Mutations in a minibinder modelled against a Paraburkholderia ester cyclase

A tryptophan, set in a helix near two loop phenylalanines, was the most distinctive residue of the site studied on this putative ester cyclase from an unclassified Paraburkholderia. The binder was a helical protein of 92 residues. Nothing was measured in the laboratory: all structures were computed, and every effect was judged from the predicted interface.

The target, possibly one domain of the protein, had the sequence: MSSNDELEIQESNKQLARRGFEIFNVTRELSQAGEVYAEDVANYDNGVFGFKGLKAMVNWGKLFADCVPDMQARITEQRAGDGFVVSHWESSGTITGKLCGVDPHGAQLVLHGLYVDICRGGKITEHWGYYDSASFLQQVGAIRIPESAGHLPEPA

The starting binder had the sequence: DIFDDLNEVSKALFEKAKDSDDDPQVAASFVVMILSEIQNYVTTPKQKEIFEKALEKLREIIERAEEGEDFEKVLEEMKEEVKKLLEELKNA

Structure prediction before any mutation:
Amino acid sequence: MSSNDELEIQESNKQLARRGFEIFNVTRELSQAGEVYAEDVANYDNGVFGFKGLKAMVNWGKLFADCVPDMQARITEQRAGDGFVVSHWESSGTITGKLCGVDPHGAQLVLHGLYVDICRGGKITEHWGYYDSASFLQQVGAIRIPESAGHLPEPA
Amino acid sequence: DIFDDLNEVSKALFEKAKDSDDDPQVAASFVVMILSEIQNYVTTPKQKEIFEKALEKLREIIERAEEGEDFEKVLEEMKEEVKKLLEELKNA
Repeated sequence: MSSNDELEIQESNKQLARRGFEIFNVTRELSQAGEVYAEDVANYDNGVFGFKGLKAMVNWGKLFADCVPDMQARITEQRAGDGFVVSHWESSGTITGKLCGVDPHGAQLVLHGLYVDICRGGKITEHWGYYDSASFLQQVGAIRIPESAGHLPEPA
Repeated sequence: DIFDDLNEVSKALFEKAKDSDDDPQVAASFVVMILSEIQNYVTTPKQKEIFEKALEKLREIIERAEEGEDFEKVLEEMKEEVKKLLEELKNA
């Protein structure tokens, strides 16, 4: 494969990842997700044991849309390599739905993170999400972080 | 206590998992979400052993559900395994 062909594939993959991001985080027209993601797409959250399937992915999209209906989100930076795309993103909104068992109080949600999308055959076949889950759950009000947890460990 | 907070989060997520149309991977997606935070509190070799055994067990439970085992039974097993994991981590 020539270097020109590789650059064209990388641009196409970046467009694919951007469209997937927009379907889930901007337009929220989740019925269009199959245009981007494989039916059996593998999903990983913060590098832990994953789940498979577009249905599960869309279910989370619907849940989040119900809980943060005013979300504003954008890709802030994007890079592509051999069959993958990394997208830096940020999002914000108001928590108006019950999430993680906690009543909404109009709390603000602000998240930053990374998506790593593995692209094959014009589809995303793996979707890896990295975000500060402690910050997310704290903003929702579902966990309390002890004061000492916010400090770097002192050398012994 | 963070493990007590996470147990409450787990219970709430499994309530939503009941609406998964009996899809084991939809249910698994809730398990993955809570595990993504639990892993941040797995810091000692004993805790790593506990966590890895729980992951292996959860993978087996999901496999059984995909092979046709009763979904209500599988969902309850997932819920109990996460609860057990949090209790063991708290006491380790």

That tryptophan, Trp60, met Ser29, Phe30 and Met33 of the binder's second helix, which also ran along the target's Asp45, Asn46 and Val48. The first helix reached the target's Ile143 and Arg144, and the third lay against its Phe49. Each mutant was made from the running best, initially the starting design, and all mutations refer to the binder.

Here p.Asp5Tyr/p.Lys16Arg sharply lowered predicted binding. In the first helix, Asp5 had packed against the target's Ile143 and held Arg144 through a salt bridge and a hydrogen bond to its backbone; the uncharged Tyr5 touched Pro146 instead. Position 16 left the target's Leu63 for Gly101 and Val102, and the whole binder shifted. Neither mutation could be blamed individually.

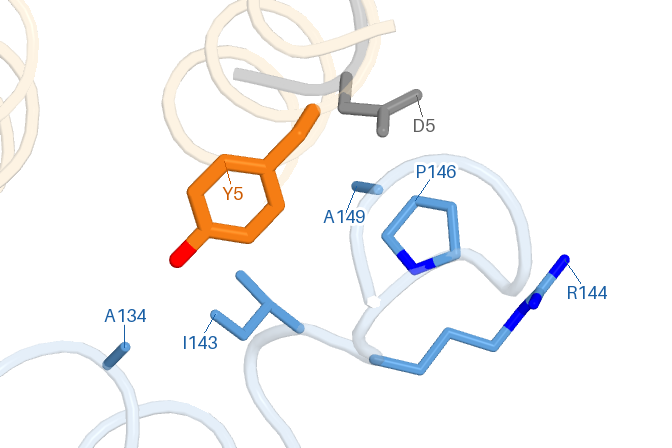
The p.Asp5Tyr mutation near target Ile143, Arg144 and Pro146, with the old binder laid onto the new pose, the old side chain gray, the new one orange and target residues blue. Only one of the repeated predictions is pictured each time, with dashes for its possible hydrogen bonds; the description keeps to bonds found in a majority of the models.

Introduced into the running best, p.Ala17Met/p.Ser36His produced a large loss in predicted binding. Position 17, in the first helix, had no steady target contact as either residue. In the second helix, His36 kept the serine's contacts with the target's Asp45 and Asn46, adding Val48 and a hydrogen bond to the Asp45 backbone. However, binder Val32 lost Gly50 and Phe51, suggesting that the larger ring was accommodated at its neighbour's expense.

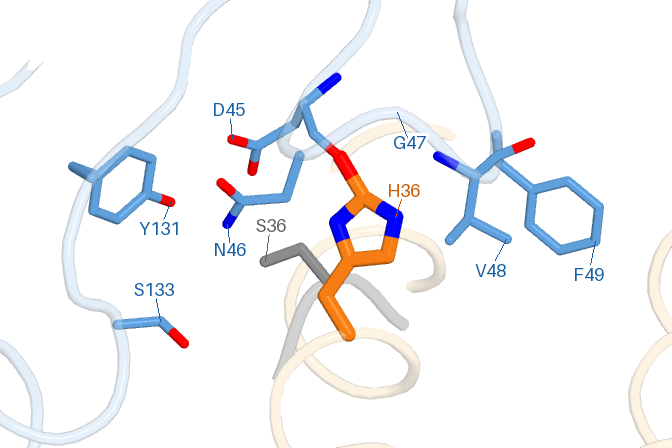
The p.Ser36His mutation beside target Asp45, Asn46 and Val48.

The effect of p.Asp5Arg on predicted target engagement was a steep reduction. The mutant could not be placed reliably, so its contacts were unknown. A positive side chain had replaced the acid paired with the target's Arg144, making charge repulsion a plausible contributor.

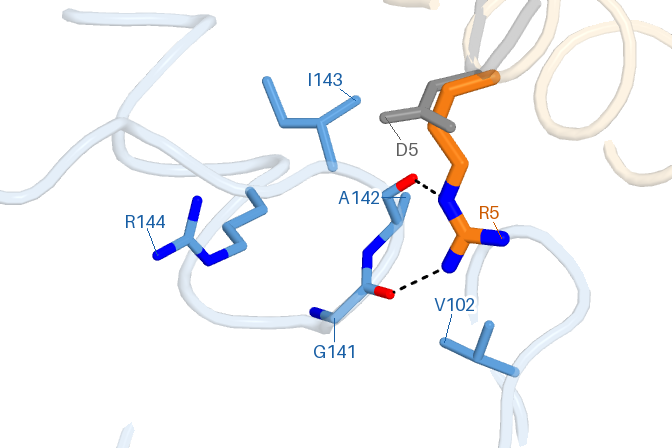
The p.Asp5Arg mutation near target Ala142, Ile143 and Arg144.

The p.Glu66Phe variant was predicted to bind far less tightly than the running best, and its position on the target was uncertain. Glu66, in the third helix, had made no steady target contact, so no lost interaction explained the result.

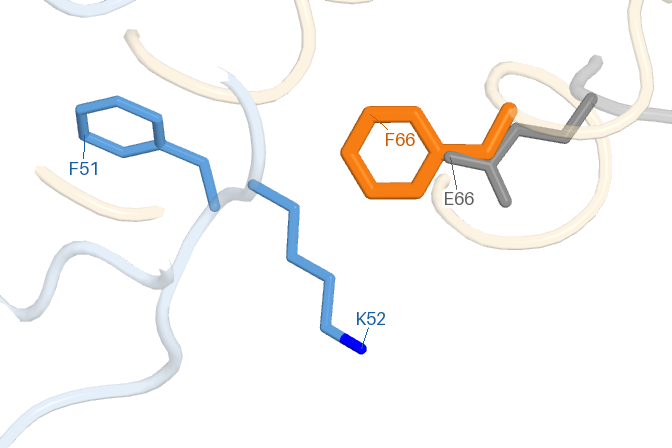
The p.Glu66Phe mutation near target Phe51 and Lys52, with the variant laid onto the earlier pose.

Here p.Ala17Met alone greatly lowered predicted binding and left no dependable model of the complex. Ala17 had no lasting contact with the target, and a larger side chain may instead have disturbed the binder's own packing. The earlier loss with p.Ala17Met/p.Ser36His therefore could not simply be assigned to the histidine.

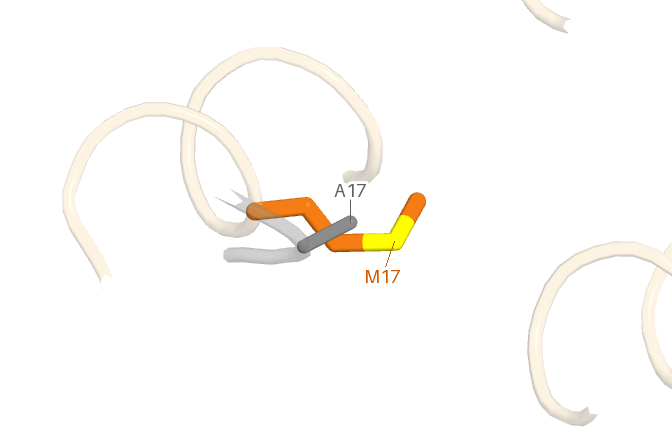
The p.Ala17Met mutation, with the variant laid onto the earlier pose and no target residue close enough to draw.

Introduced into the running best, p.Ser29Gln/p.Glu67Asn produced a marked loss in computed binding. Ser29, in the second helix, had packed against the target's Phe51 and hydrogen-bonded to Trp60. Gln29 touched both rings but lacked the bond, and binder residues 5, 12 and 25 each lost a packing contact. The longer amide may have fitted poorly, although the accompanying third-helix mutation, away from the target before and after, could also have contributed.

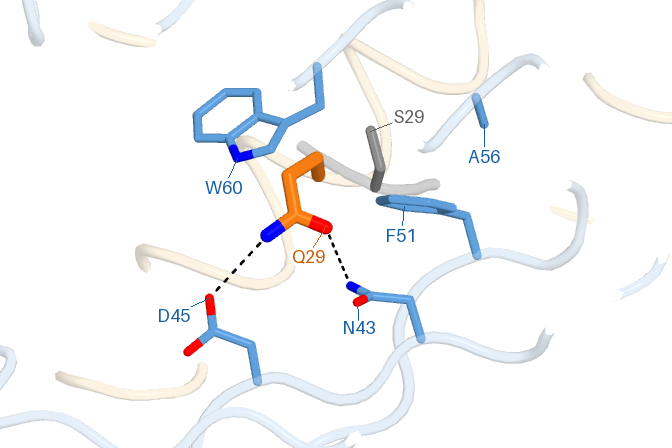
The p.Ser29Gln mutation beside target Phe51, Ala56 and Trp60.

The effect of p.Asp5Tyr alone on predicted engagement was a severe reduction, with no trustworthy placement of the binder. Since both tyrosine and arginine had now fared badly, the spot beside the target's Ile143 and Arg144 appeared to suit a short acid better than a large side chain.

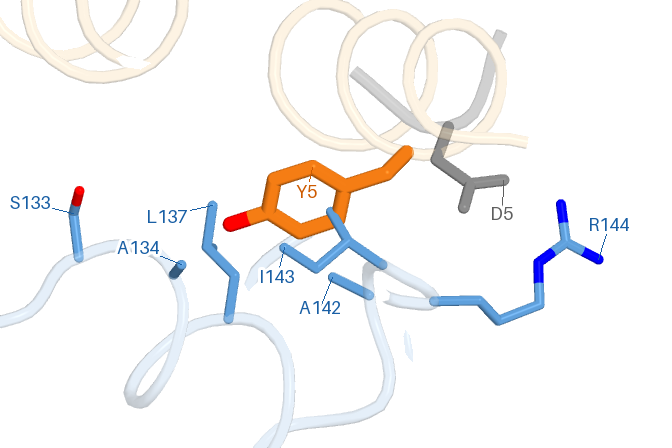
The p.Asp5Tyr mutation near target Ala142, Ile143 and Arg144, with the variant laid onto the earlier pose.

The p.Ser36His/p.Glu66Phe variant was expected to bind much less tightly than the running best. Its pose was too uncertain to show whether His36 retained the serine's contacts with the target's Asp45 and Asn46. Because Phe66 had been damaging by itself, this mutant said little about the histidine.

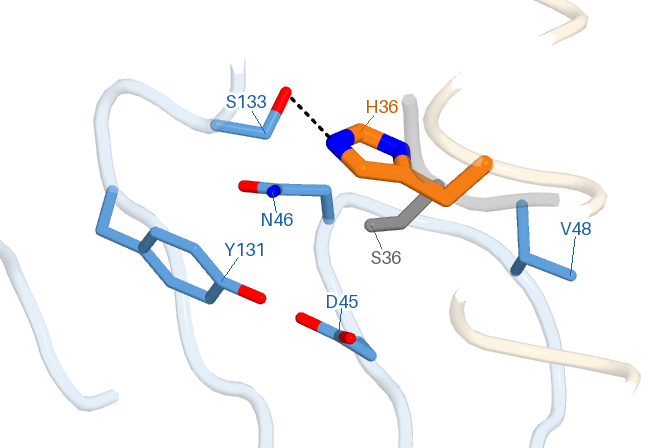
The p.Ser36His mutation near target Asp45, Asn46 and Tyr131.

Here p.Lys16Val/p.Arg59Trp lowered predicted binding drastically, and no reliable arrangement emerged. Binder Lys16 had rested against the target's Leu63, and binder Arg59, in the third helix, against Phe49. Such long, flexible side chains can cover hydrophobic groups while leaving their charges in water. A short valine or rigid tryptophan might not do the same, but their effects were not separated.

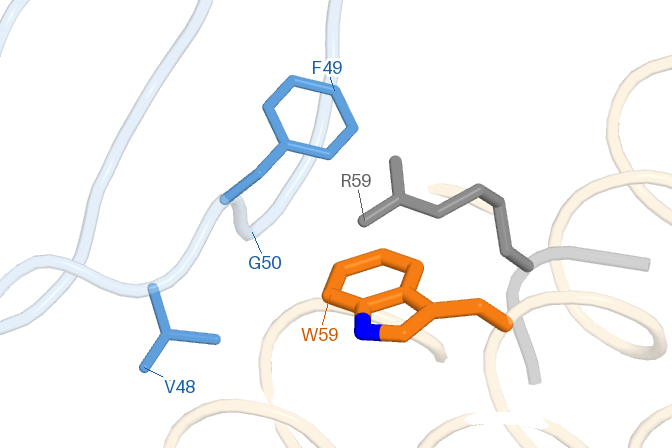
The p.Arg59Trp mutation near target Val48, Phe49 and Gly50.

Introduced into the running best, p.Lys16Ala/p.Ser36His produced a heavy loss in predicted binding, again without a credible pose. Alanine was probably too short to reach the target's Leu63, while histidine added bulk beside Asp45 and Asn46. Either or both could have been responsible.

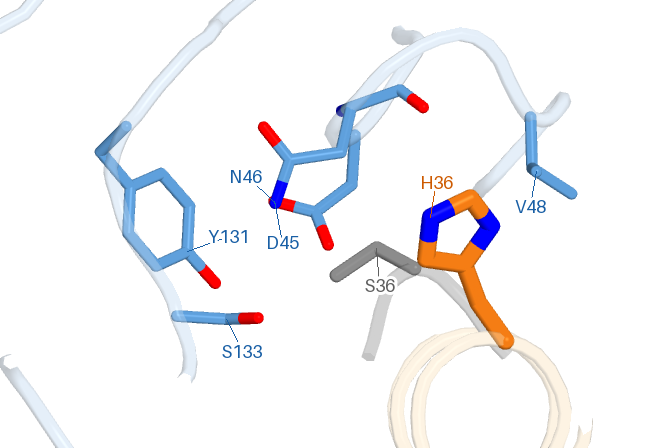
The p.Ser36His mutation near target Asp45, Val48 and Ser133.

The effect of p.Glu37Arg on predicted engagement was an improvement, and this mutant became the running best. Glu37, in the second helix, had hydrogen-bonded to the target's Ser133 and the Ala134 backbone, packing against both and Leu137. Arg37 kept only Leu137, but binder Asn40 took over bonding to Ser133. Binder Met33 gained the target's Asp45 and Leu35 gained Phe49, while Val9, Val26 and Val32 each lost a contact. The benefit may have come from this reseating of the helix, or from removing a negative charge from a strongly acidic binder.

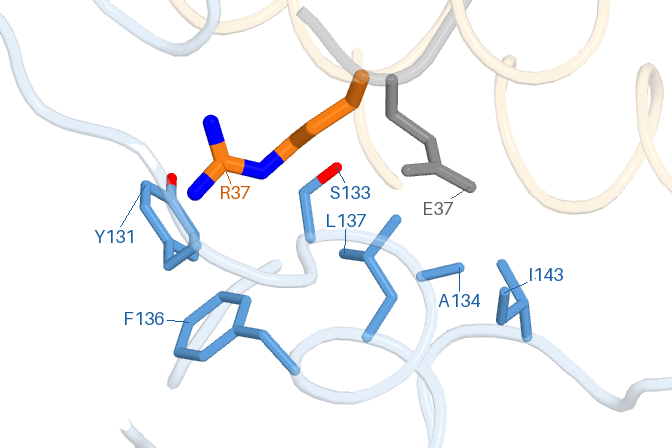
The p.Glu37Arg mutation beside target Ser133, Ala134 and Leu137.

The p.Ser20Glu/p.Glu66Phe variant, which carried Arg37 forward, was predicted to bind far less tightly than the running best and could not be positioned with confidence. Neither Ser20, in the loop after the first helix, nor Glu66 had steadily touched the target. The earlier behaviour of Phe66 made it the likelier cause.

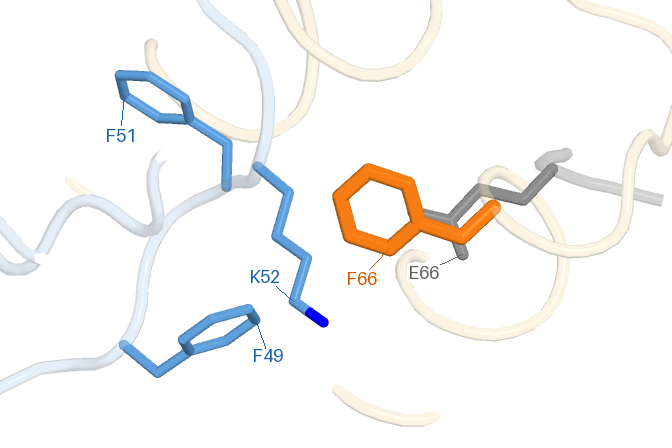
The p.Glu66Phe mutation near target Phe49, Phe51 and Lys52.

Here p.Ser20Glu/p.Ile62Val raised predicted binding, and both mutations joined Arg37 in the running best. Unlike the serine, Glu20 reached the target's Asn59, packing against it and forming a hydrogen bond, as suits a carboxylate beside an amide. In the third helix, the smaller Val62 kept the isoleucine's contact with the target's Phe49, and binder Glu66 gained a hydrogen bond to the Lys52 backbone. Binder Ala12 and Val26 lost Cys100 and Ala56, respectively. The gain belonged to the pair, since neither mutation was tested alone.

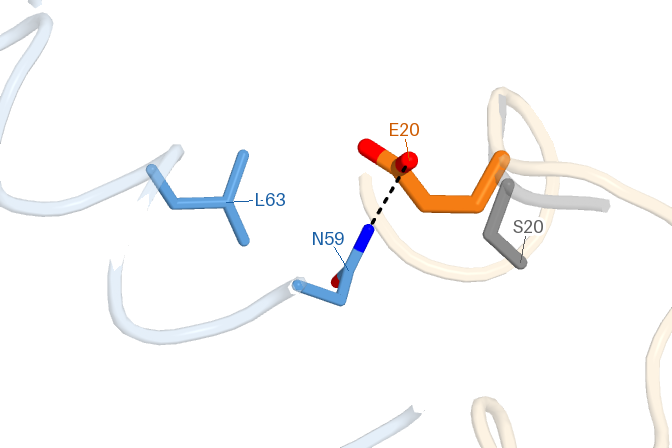
The p.Ser20Glu mutation beside target Asn59 and Leu63.

Introduced into this running best, p.Glu66Phe produced a large loss in predicted binding and left the pose unresolved. A phenyl ring could not make the glutamate's hydrogen bond to the target's Lys52 backbone. Yet Phe66 had also been harmful before that bond appeared, so a bulky hydrophobic group was probably unsuitable here in itself.

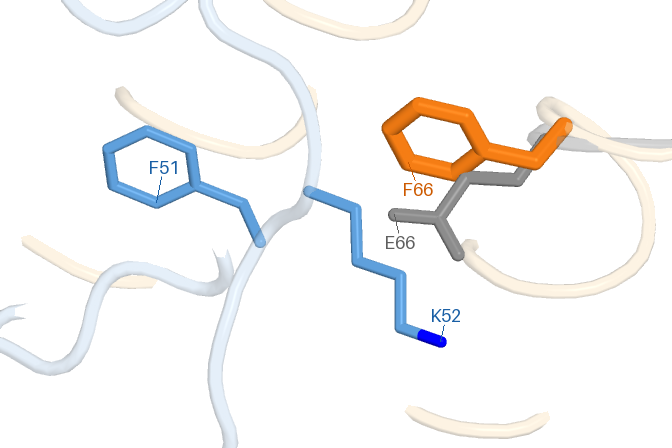
The p.Glu66Phe mutation near target Phe51 and Lys52, with the variant laid onto the earlier pose.

The effect of p.Ser36His alone on predicted engagement was a pronounced reduction, with no convincing placement. In the running best, Ser36 had hydrogen-bonded to the target's Asp45, including its backbone, and to Asn46. Every mutant containing His36 had fared badly, consistent with a tight polar site that fitted a hydroxyl better than a ring.

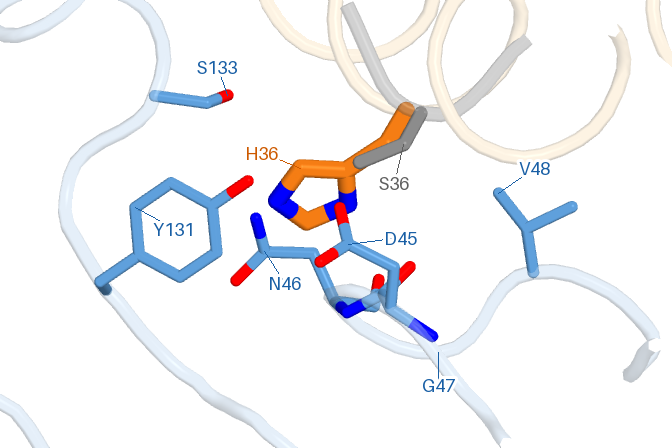
The p.Ser36His mutation near target Asp45, Asn46 and Val48, with the variant laid onto the earlier pose.

The best design overall was p.Ser20Glu/p.Glu37Arg/p.Ile62Val, which had a confidently modelled interface and far better predicted binding than the start.

Its sequence was: DIFDDLNEVSKALFEKAKDEDDDPQVAASFVVMILSRIQNYVTTPKQKEIFEKALEKLREIVERAEEGEDFEKVLEEMKEEVKKLLEELKNA

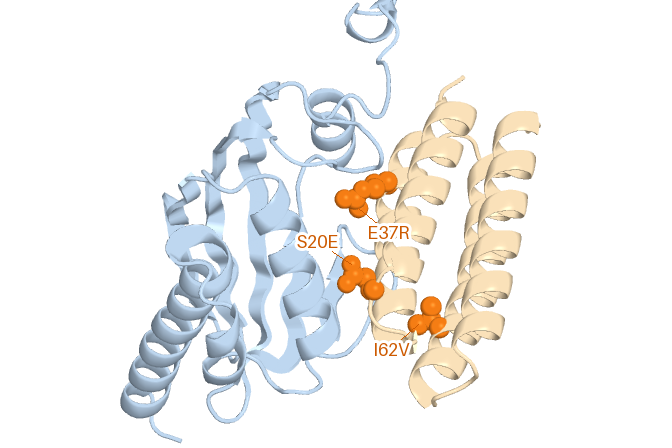
The final complex, with the target pale blue, the binder pale orange and the side chains that differ from the start as orange spheres.

The predictions favored an interface carried by the binder's second helix. Hydrophobic Phe30, Val32, Met33 and Leu35, never themselves mutated, covered the target's Val48, Phe49, Phe51, Trp60 and Leu63, while small hydroxyl side chains at 29 and 36 bonded to Trp60 and to Asp45 and Asn46. Arginine was preferred to glutamate at 37, beside Leu137. Around this core, the favored binder had a short acid at 5 for Ile143 and the Arg144 backbone, although the original salt bridge was absent from the final model. It also had acids at 20, 21 and 23 facing the target's Asn59 and Lys55, lysine at 16 against Leu63, Leu55, Arg59 and Val62 around Phe49, and glutamate at 66 by the Lys52 backbone.

The clearest things to avoid, on these predictions, were tyrosine or arginine at 5, methionine at 17, histidine at 36 and phenylalanine at 66, each strongly unfavorable alone. Mutations at 16, 29, 59 and 67 were disfavored only in pairs, so the case against each remained weaker.